# Variants of a minibinder against the sulfur transfer subunit TusB

The target was TusB, a subunit of a sulfur transfer complex from Pasteurellaceae. The binding site centred on a helix near its C terminus, flanked by strand residues and by aromatic side chains from nearby loops.

Target sequence: MLYTFAHASYDLVSFEQYIQAASPDDALLFWQDGVWALIKYADKLKDCCGKIYVLQQDLAARNLCLDHLSPYLAISELALSEWVTLTERYFPQFAR

Starting minibinder, 63 residues: NNQARKDQRLFVKLLRETLQKLEAGEMDAKEGEAFVRKNAKKLSKKMAKIFKLRAFAMIKAVS

Here is the predicted structure of the unmutated complex.
Amino acid sequence: MLYTFAHASYDLVSFEQYIQAASPDDALLFWQDGVWALIKYADKLKDCCGKIYVLQQDLAARNLCLDHLSPYLAISELALSEWVTLTERYFPQFAR
Amino acid sequence: NNQARKDQRLFVKLLRETLQKLEAGEMDAKEGEAFVRKNAKKLSKKMAKIFKLRAFAMIKAVS
């Protein structure tokens, strides 16, 4: 499954449920304003079994850098072409 | 289900083609929008909505 997160904030109970529902065979993609949710909920994401991705363009557009998270949370930053390939690997896609 | 897999393959194919043409400079933003709307008709209603959302984001990112 590919779960996409485009909103800057989520109901906390719902977000915790989304994290716990993700298996090691799932991907979580943070894009658009969802890059803020990635930063906001980084501590919760440490418990996630799914693979965590972020669209590089959306970080750059917001002048955001995730270097402060990289020692504690495995996040893969994707170029646009890698984002297309992610959808080929993980399906169906579902927007949170 | 086999139809869901076919729909995803077409979705990925169209999305990849859109990105390649935009990055090659073969389409400006207006031409890209027309291309996206034309190709969205090849997809199911649900997939077309998602395709347009992602492809319009690509146009904005490349422009």

In the starting model, binder helix 1 ran along target residues Leu80 to Glu88 and reached Phe91, while binder helix 3 faced target Trp31, Trp83 and Gln93. Every structure and binding outcome described here was computed, not measured. Each variant was made from and compared with the current lead, initially the starting design, and mutations were carried forward only where stated.

## 1. L15G

Leu15, in binder helix 1, rested against target Val84. Its mutation to glycine gave a large predicted loss of binding, and the complex could no longer be modelled reliably. Glycine removes the hydrophobic side chain and tends to destabilize helices, and either effect may have contributed.

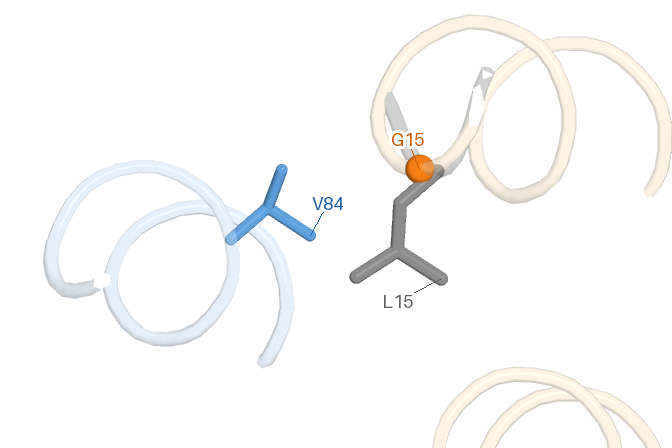
L15G beside target Val84, with the old side chain in gray, the new residue in orange and the target in blue. Throughout, dashed lines are the polar contacts of just the one model drawn; the text goes by what most predictions agree on, which may be fewer bonds.

## 2. L53F

Leu53, in binder helix 3, lay against the target loop residue Trp31. Phenylalanine here was predicted to impair binding. The ring still met Trp31, but binder Arg54 lost its hydrogen bond to the backbone of target Trp83. The extra bulk may have shifted helix 3 without reaching a new partner.

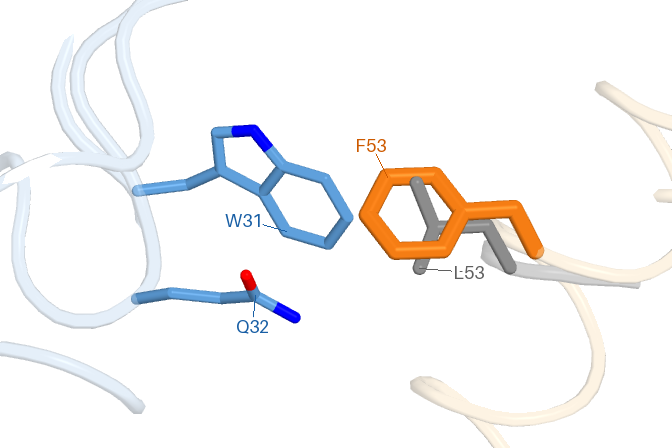
L53F with target Trp31 and Gln32.

## 3. F11Y

This mutation added a hydroxyl to Phe11 of binder helix 1, whose ring contacted target Thr87 and Gln93. A large predicted loss followed, with no dependable placement of the binder. The hydroxyl may have lacked room or a hydrogen-bonding partner.

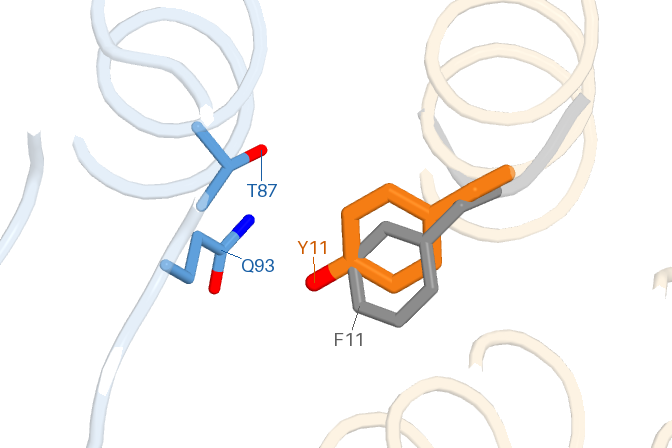
F11Y with target Thr87 and Gln93.

## 4. I50H

Histidine replaced Ile50 of binder helix 3, which leaned on the target strand residue Gln93. Predicted binding was essentially unchanged, and the mutation was not kept. His50 only grazed Gln93, while binder Arg54 gained packing against target Thr87. The isoleucine contact thus appeared dispensable.

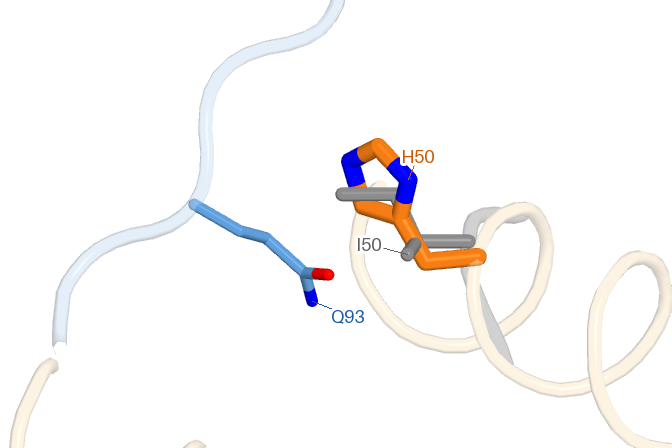
I50H beside target Gln93.

## 5. R5F

Arg5, early in binder helix 1, lay against the target loop residue Phe91. Phenylalanine in its place was predicted to impair binding severely. No reliable complex emerged, so the contacts offered no explanation, although pairing aromatic rings might have looked favorable.

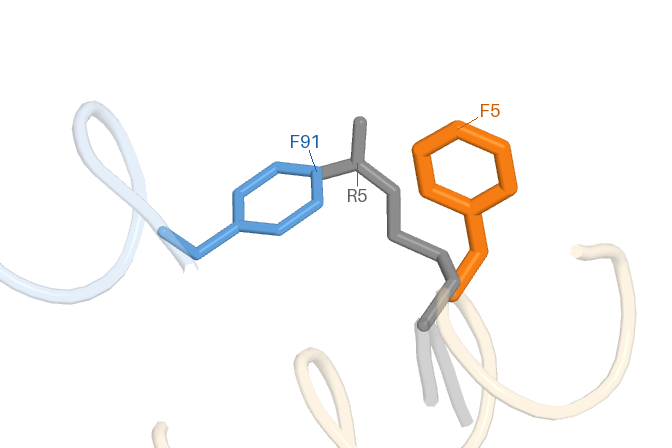
R5F beside target Phe91.

## 6. R54H

Arg54, in binder helix 3, packed against target Trp31 and Trp83 and hydrogen-bonded to Thr87, Gln93 and the Trp83 backbone. Mutation to histidine left predicted binding about level, and arginine was retained. His54 kept the tryptophan contacts but none of the hydrogen bonds. This suggested that a ring against the tryptophans could serve about as well as arginine with its polar network.

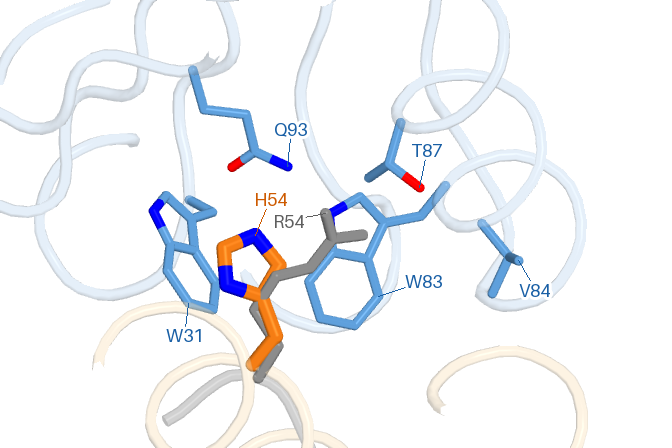
R54H among target Trp31, Trp83, Val84, Thr87 and Gln93.

## 7. R16Y

Tyrosine replaced Arg16 of binder helix 1, which covered target Val84 and formed a salt bridge with Glu88. The predicted loss was large, and the binding mode became uncertain. A neutral ring cannot balance the glutamate's charge, making removal of the salt bridge a likely cause.

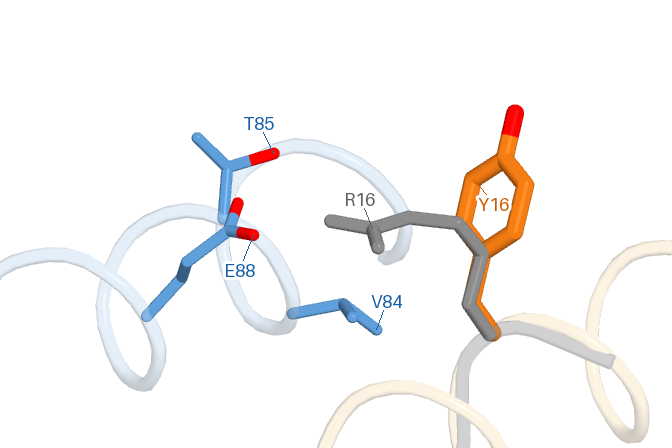
R16Y superimposed on the earlier design's pose, with target Val84, Thr85 and Glu88.

## 8. V12M

Val12, in binder helix 1, sat against target Thr87 and Glu88. Methionine was predicted to impair binding greatly and yielded no trustworthy arrangement of the chains. Its longer side chain may not have fitted between the binder and target helices.

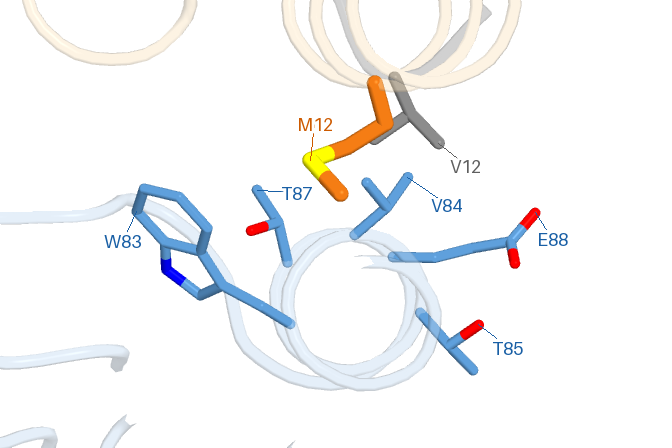
V12M superimposed on the earlier design's pose, with target Trp83, Val84, Thr85, Thr87 and Glu88.

## 9. L19M

Leu19, farther along binder helix 1, contacted target Leu80 and Ser81. Exchanging it for methionine brought a large predicted loss and left the binder's position unresolved. Both residues are hydrophobic, so leucine's branched, less flexible shape may have mattered.

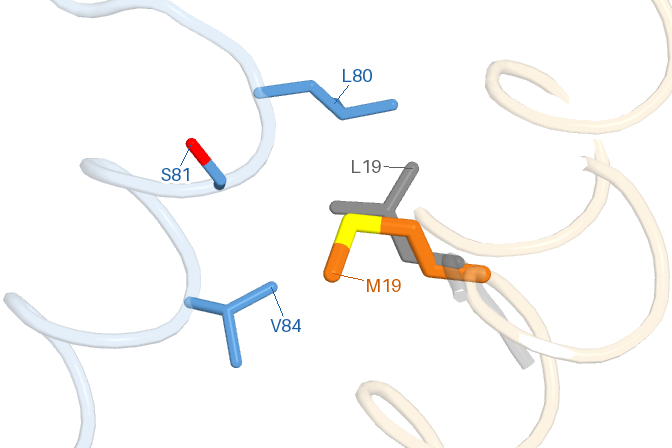
L19M with target Leu80, Ser81 and Val84.

## 10. Q8W

Gln8, in binder helix 1, hydrogen-bonded to the backbone of target Thr87 and touched Phe91. With tryptophan here, predicted binding fell sharply, and no convincing complex was obtained. The indole was perhaps too large to position its NH toward the target backbone.

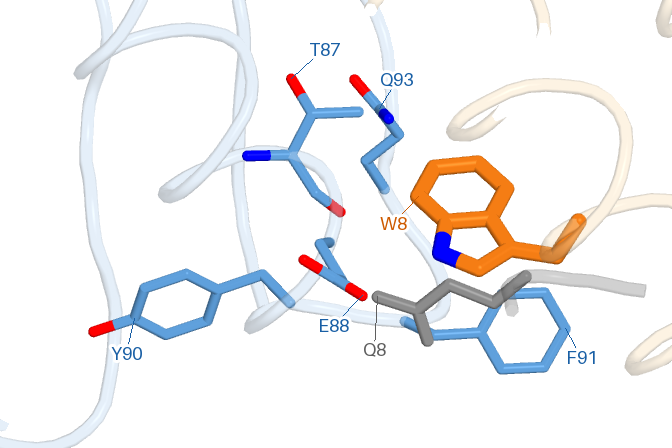
Q8W with target Thr87, Glu88, Tyr90, Phe91 and Gln93.

## 11. Q8M

Binder Gln8, with its bond to the target Thr87 backbone and its contact with Phe91, was next changed to methionine. The result was a large predicted loss without a well-defined binding mode. Methionine resembles glutamine in length but cannot donate a side-chain hydrogen bond, which pointed to a need for that bond.

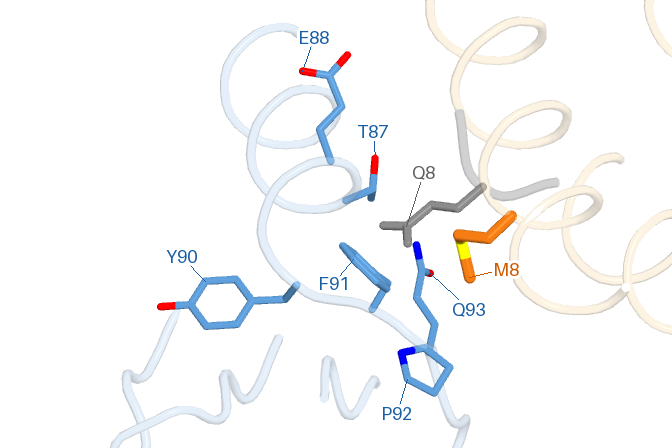
Q8M with target Thr87, Glu88 and Tyr90 through Gln93.

## 12. Q8H

Histidine was then placed at binder position 8, where glutamine had engaged the target Thr87 backbone and Phe91. It was predicted to improve binding, and this variant became the current lead.

His8 preserved both interactions and added packing against Thr87. A compact ring able to donate a hydrogen bond plausibly supplied what bulky tryptophan and nonpolar methionine could not. Elsewhere, binder Met58 moved from target Trp83 to Leu80, and binder Phe11 lost contact with target Gln93. Binder Arg54 gave up its bond to the target Trp83 backbone and gained packing against Thr87.

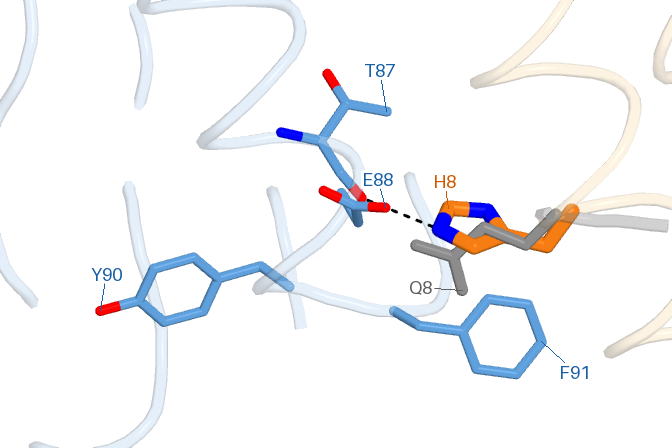
Q8H with target Thr87, Glu88, Tyr90 and Phe91.

## 13. R16H

In the Q8H background, histidine replaced binder Arg16, the helix 1 partner of target Val84 and Glu88. This caused a large predicted loss. His16 still touched Val84, but the salt bridge was gone. Binder Phe11, Arg54 and Met58 recovered their earlier contacts with target Gln93 or Trp83, with Met58 leaving Leu80, yet this did not compensate. Together with R16Y, the result suggested a need for a long, positively charged side chain.

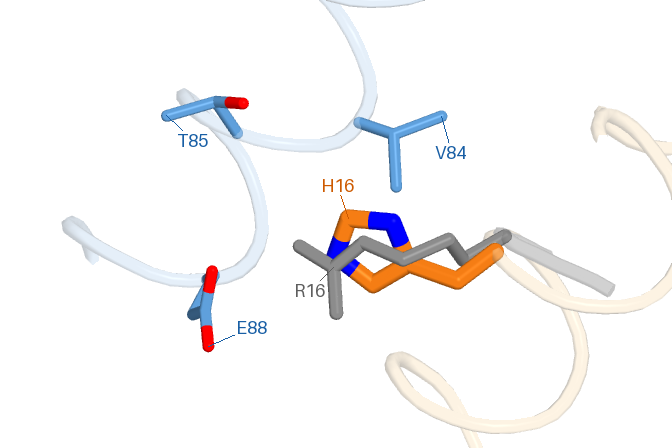
R16H with target Val84, Thr85 and Glu88.

## 14. M58F

Met58, in binder helix 3, contacted target Leu80 in the current lead. Mutation to phenylalanine was predicted to impair binding. The ring reached target Trp83 and Val84 as well as Leu80, so the contacts alone did not explain the loss. Flexible methionine may have been easier to accommodate.

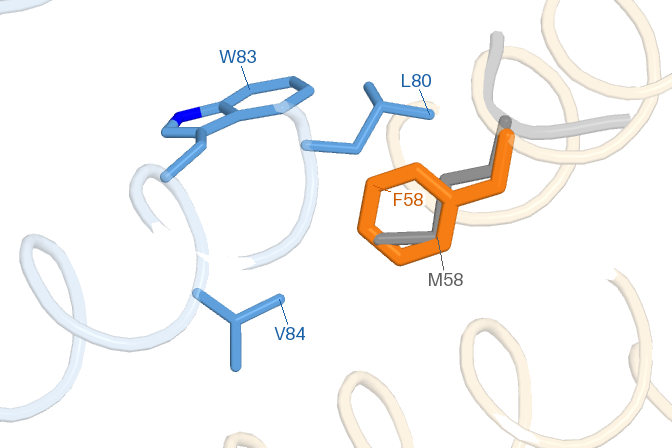
M58F with target Leu80, Trp83 and Val84.

## 15. L15I

Binder Leu15, the helix 1 residue resting on target Val84, was changed to its isomer isoleucine. The predicted loss was large, and the binder could not be placed with confidence. Isoleucine branches closer to the backbone and suits helices less well. Taken with L15G, this implied that leucine's shape or helical preference mattered beyond hydrophobicity.

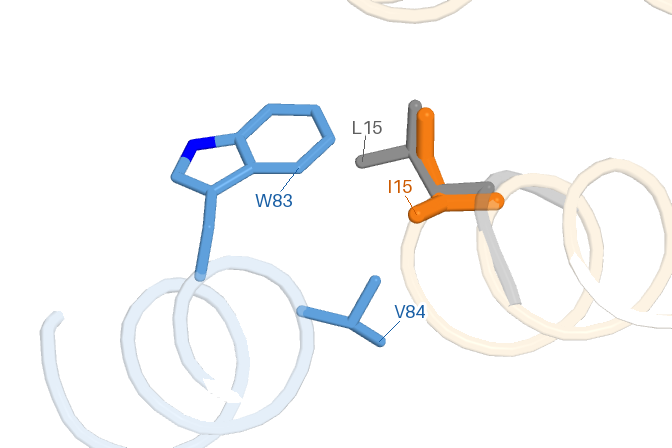
L15I with target Trp83 and Val84.

## 16. V12N

Asparagine replaced Val12 of binder helix 1, opposite target Thr87 and Glu88. It was predicted to impair binding severely, leaving no credible model of the complex. Burying a polar amide was probably costly, and alongside V12M this suggested that the position needed to be both small and nonpolar.

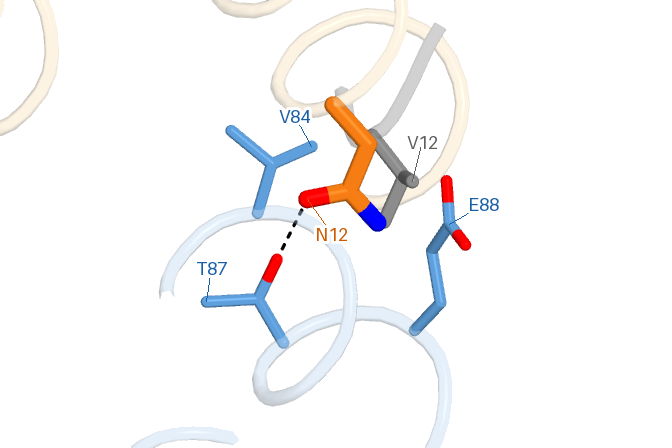
V12N with target Val84, Thr87 and Glu88.

## 17. R54Y

In the current lead, Arg54 of binder helix 3 lay against target Trp83 and Thr87 and hydrogen-bonded to Thr87 and Gln93. Tyrosine produced a predicted gain, and the variant carrying Q8H and R54Y became the current lead.

Tyr54 packed against target Trp31, Trp83 and Thr87 without those hydrogen bonds. Binder Leu53 and Met58 picked up target Trp31 and Trp83, respectively. In helix 1, Arg5 lost contact with target Phe91, and His8 and Val12 no longer packed against target Thr87. Tyrosine probably covered the tryptophan-lined patch better than arginine or the smaller histidine.

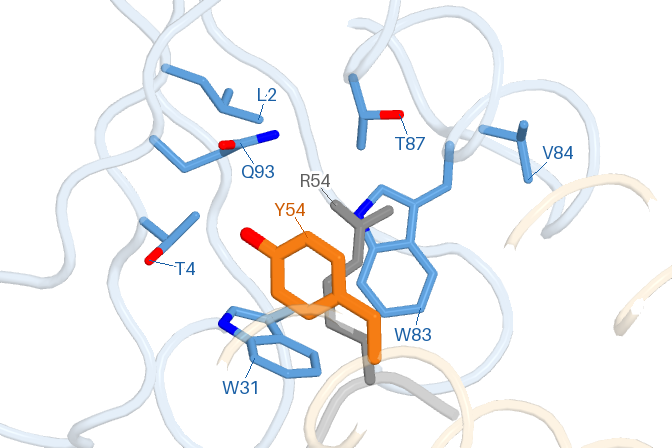
R54Y among target Leu2, Thr4, Trp31, Trp83, Val84, Thr87 and Gln93.

## 18. A29E

Ala29, in binder helix 2, had no consistent contact with TusB. Glutamate made no appreciable difference to predicted binding and was not carried forward. It likewise found no stable partner on the target, as expected for a position outside the interface.

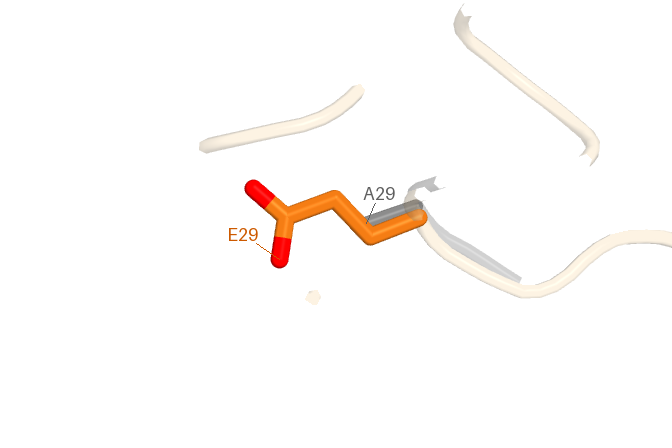
A29E, with no target residue near enough to be drawn.

## 19. Y54W

Tryptophan replaced Tyr54 of binder helix 3, which contacted target Trp31, Trp83 and Thr87. The outcome was a predicted loss, so tyrosine stayed. Trp54 kept those partners and also reached target Leu2, Leu29 and Gln93, while binder Val12 and Ala61 gained contacts with target Thr87 and Leu80, respectively. The broader contact did not account for the result, though the indole may have exceeded the size this patch comfortably accepted.

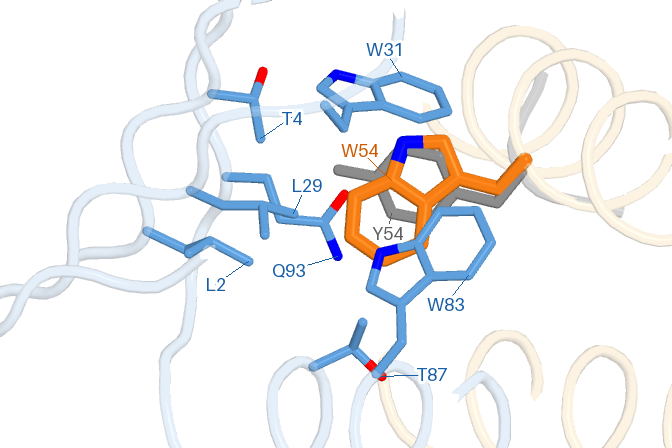
Y54W among target Leu2, Thr4, Leu29, Trp31, Trp83, Thr87 and Gln93.

## Final design and preferences of the site

The best design carried Q8H and R54Y. It showed a large predicted gain over the start, and its interface was modelled with confidence.

Final sequence: NNQARKDHRLFVKLLRETLQKLEAGEMDAKEGEAFVRKNAKKLSKKMAKIFKLYAFAMIKAVS

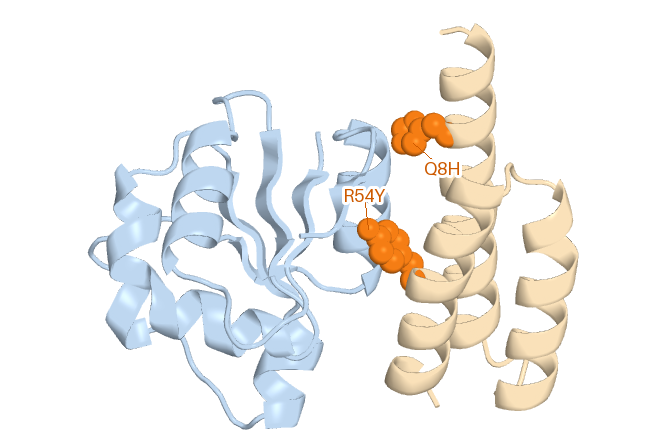
The final complex, with TusB in pale blue, the binder in pale orange and the Q8H and R54Y side chains as orange spheres.

The predictions favored a closely fitted binder helix 1. Position 8 did best with a compact hydrogen-bonding ring, histidine, which bonded to the target Thr87 backbone and finally lay against Glu88 and Phe91. Nonpolar packing came from Phe11 on target Thr87, the small Val12 on target Glu88, Leu15 on target Val84, and Leu19 on target Leu80 and Ser81. Position 16 favored arginine, long and charged enough to cover target Val84 and pair with Glu88.

On binder helix 3, the predictions favored tyrosine at position 54 against target Trp31 and Trp83, flanked by the nonaromatic Leu53 and Met58. Binder positions 29 and 50 tolerated the mutations tested.

The predictions argued against removing the salt bridge or the backbone hydrogen bond at binder position 8, and against even conservative changes to the nonpolar residues on the binding face of helix 1. They also disfavored phenylalanine at binder positions 5, 53 and 58 and tryptophan at 8 and 54. At this site, matching shape and polarity appeared to matter more than touching additional target residues.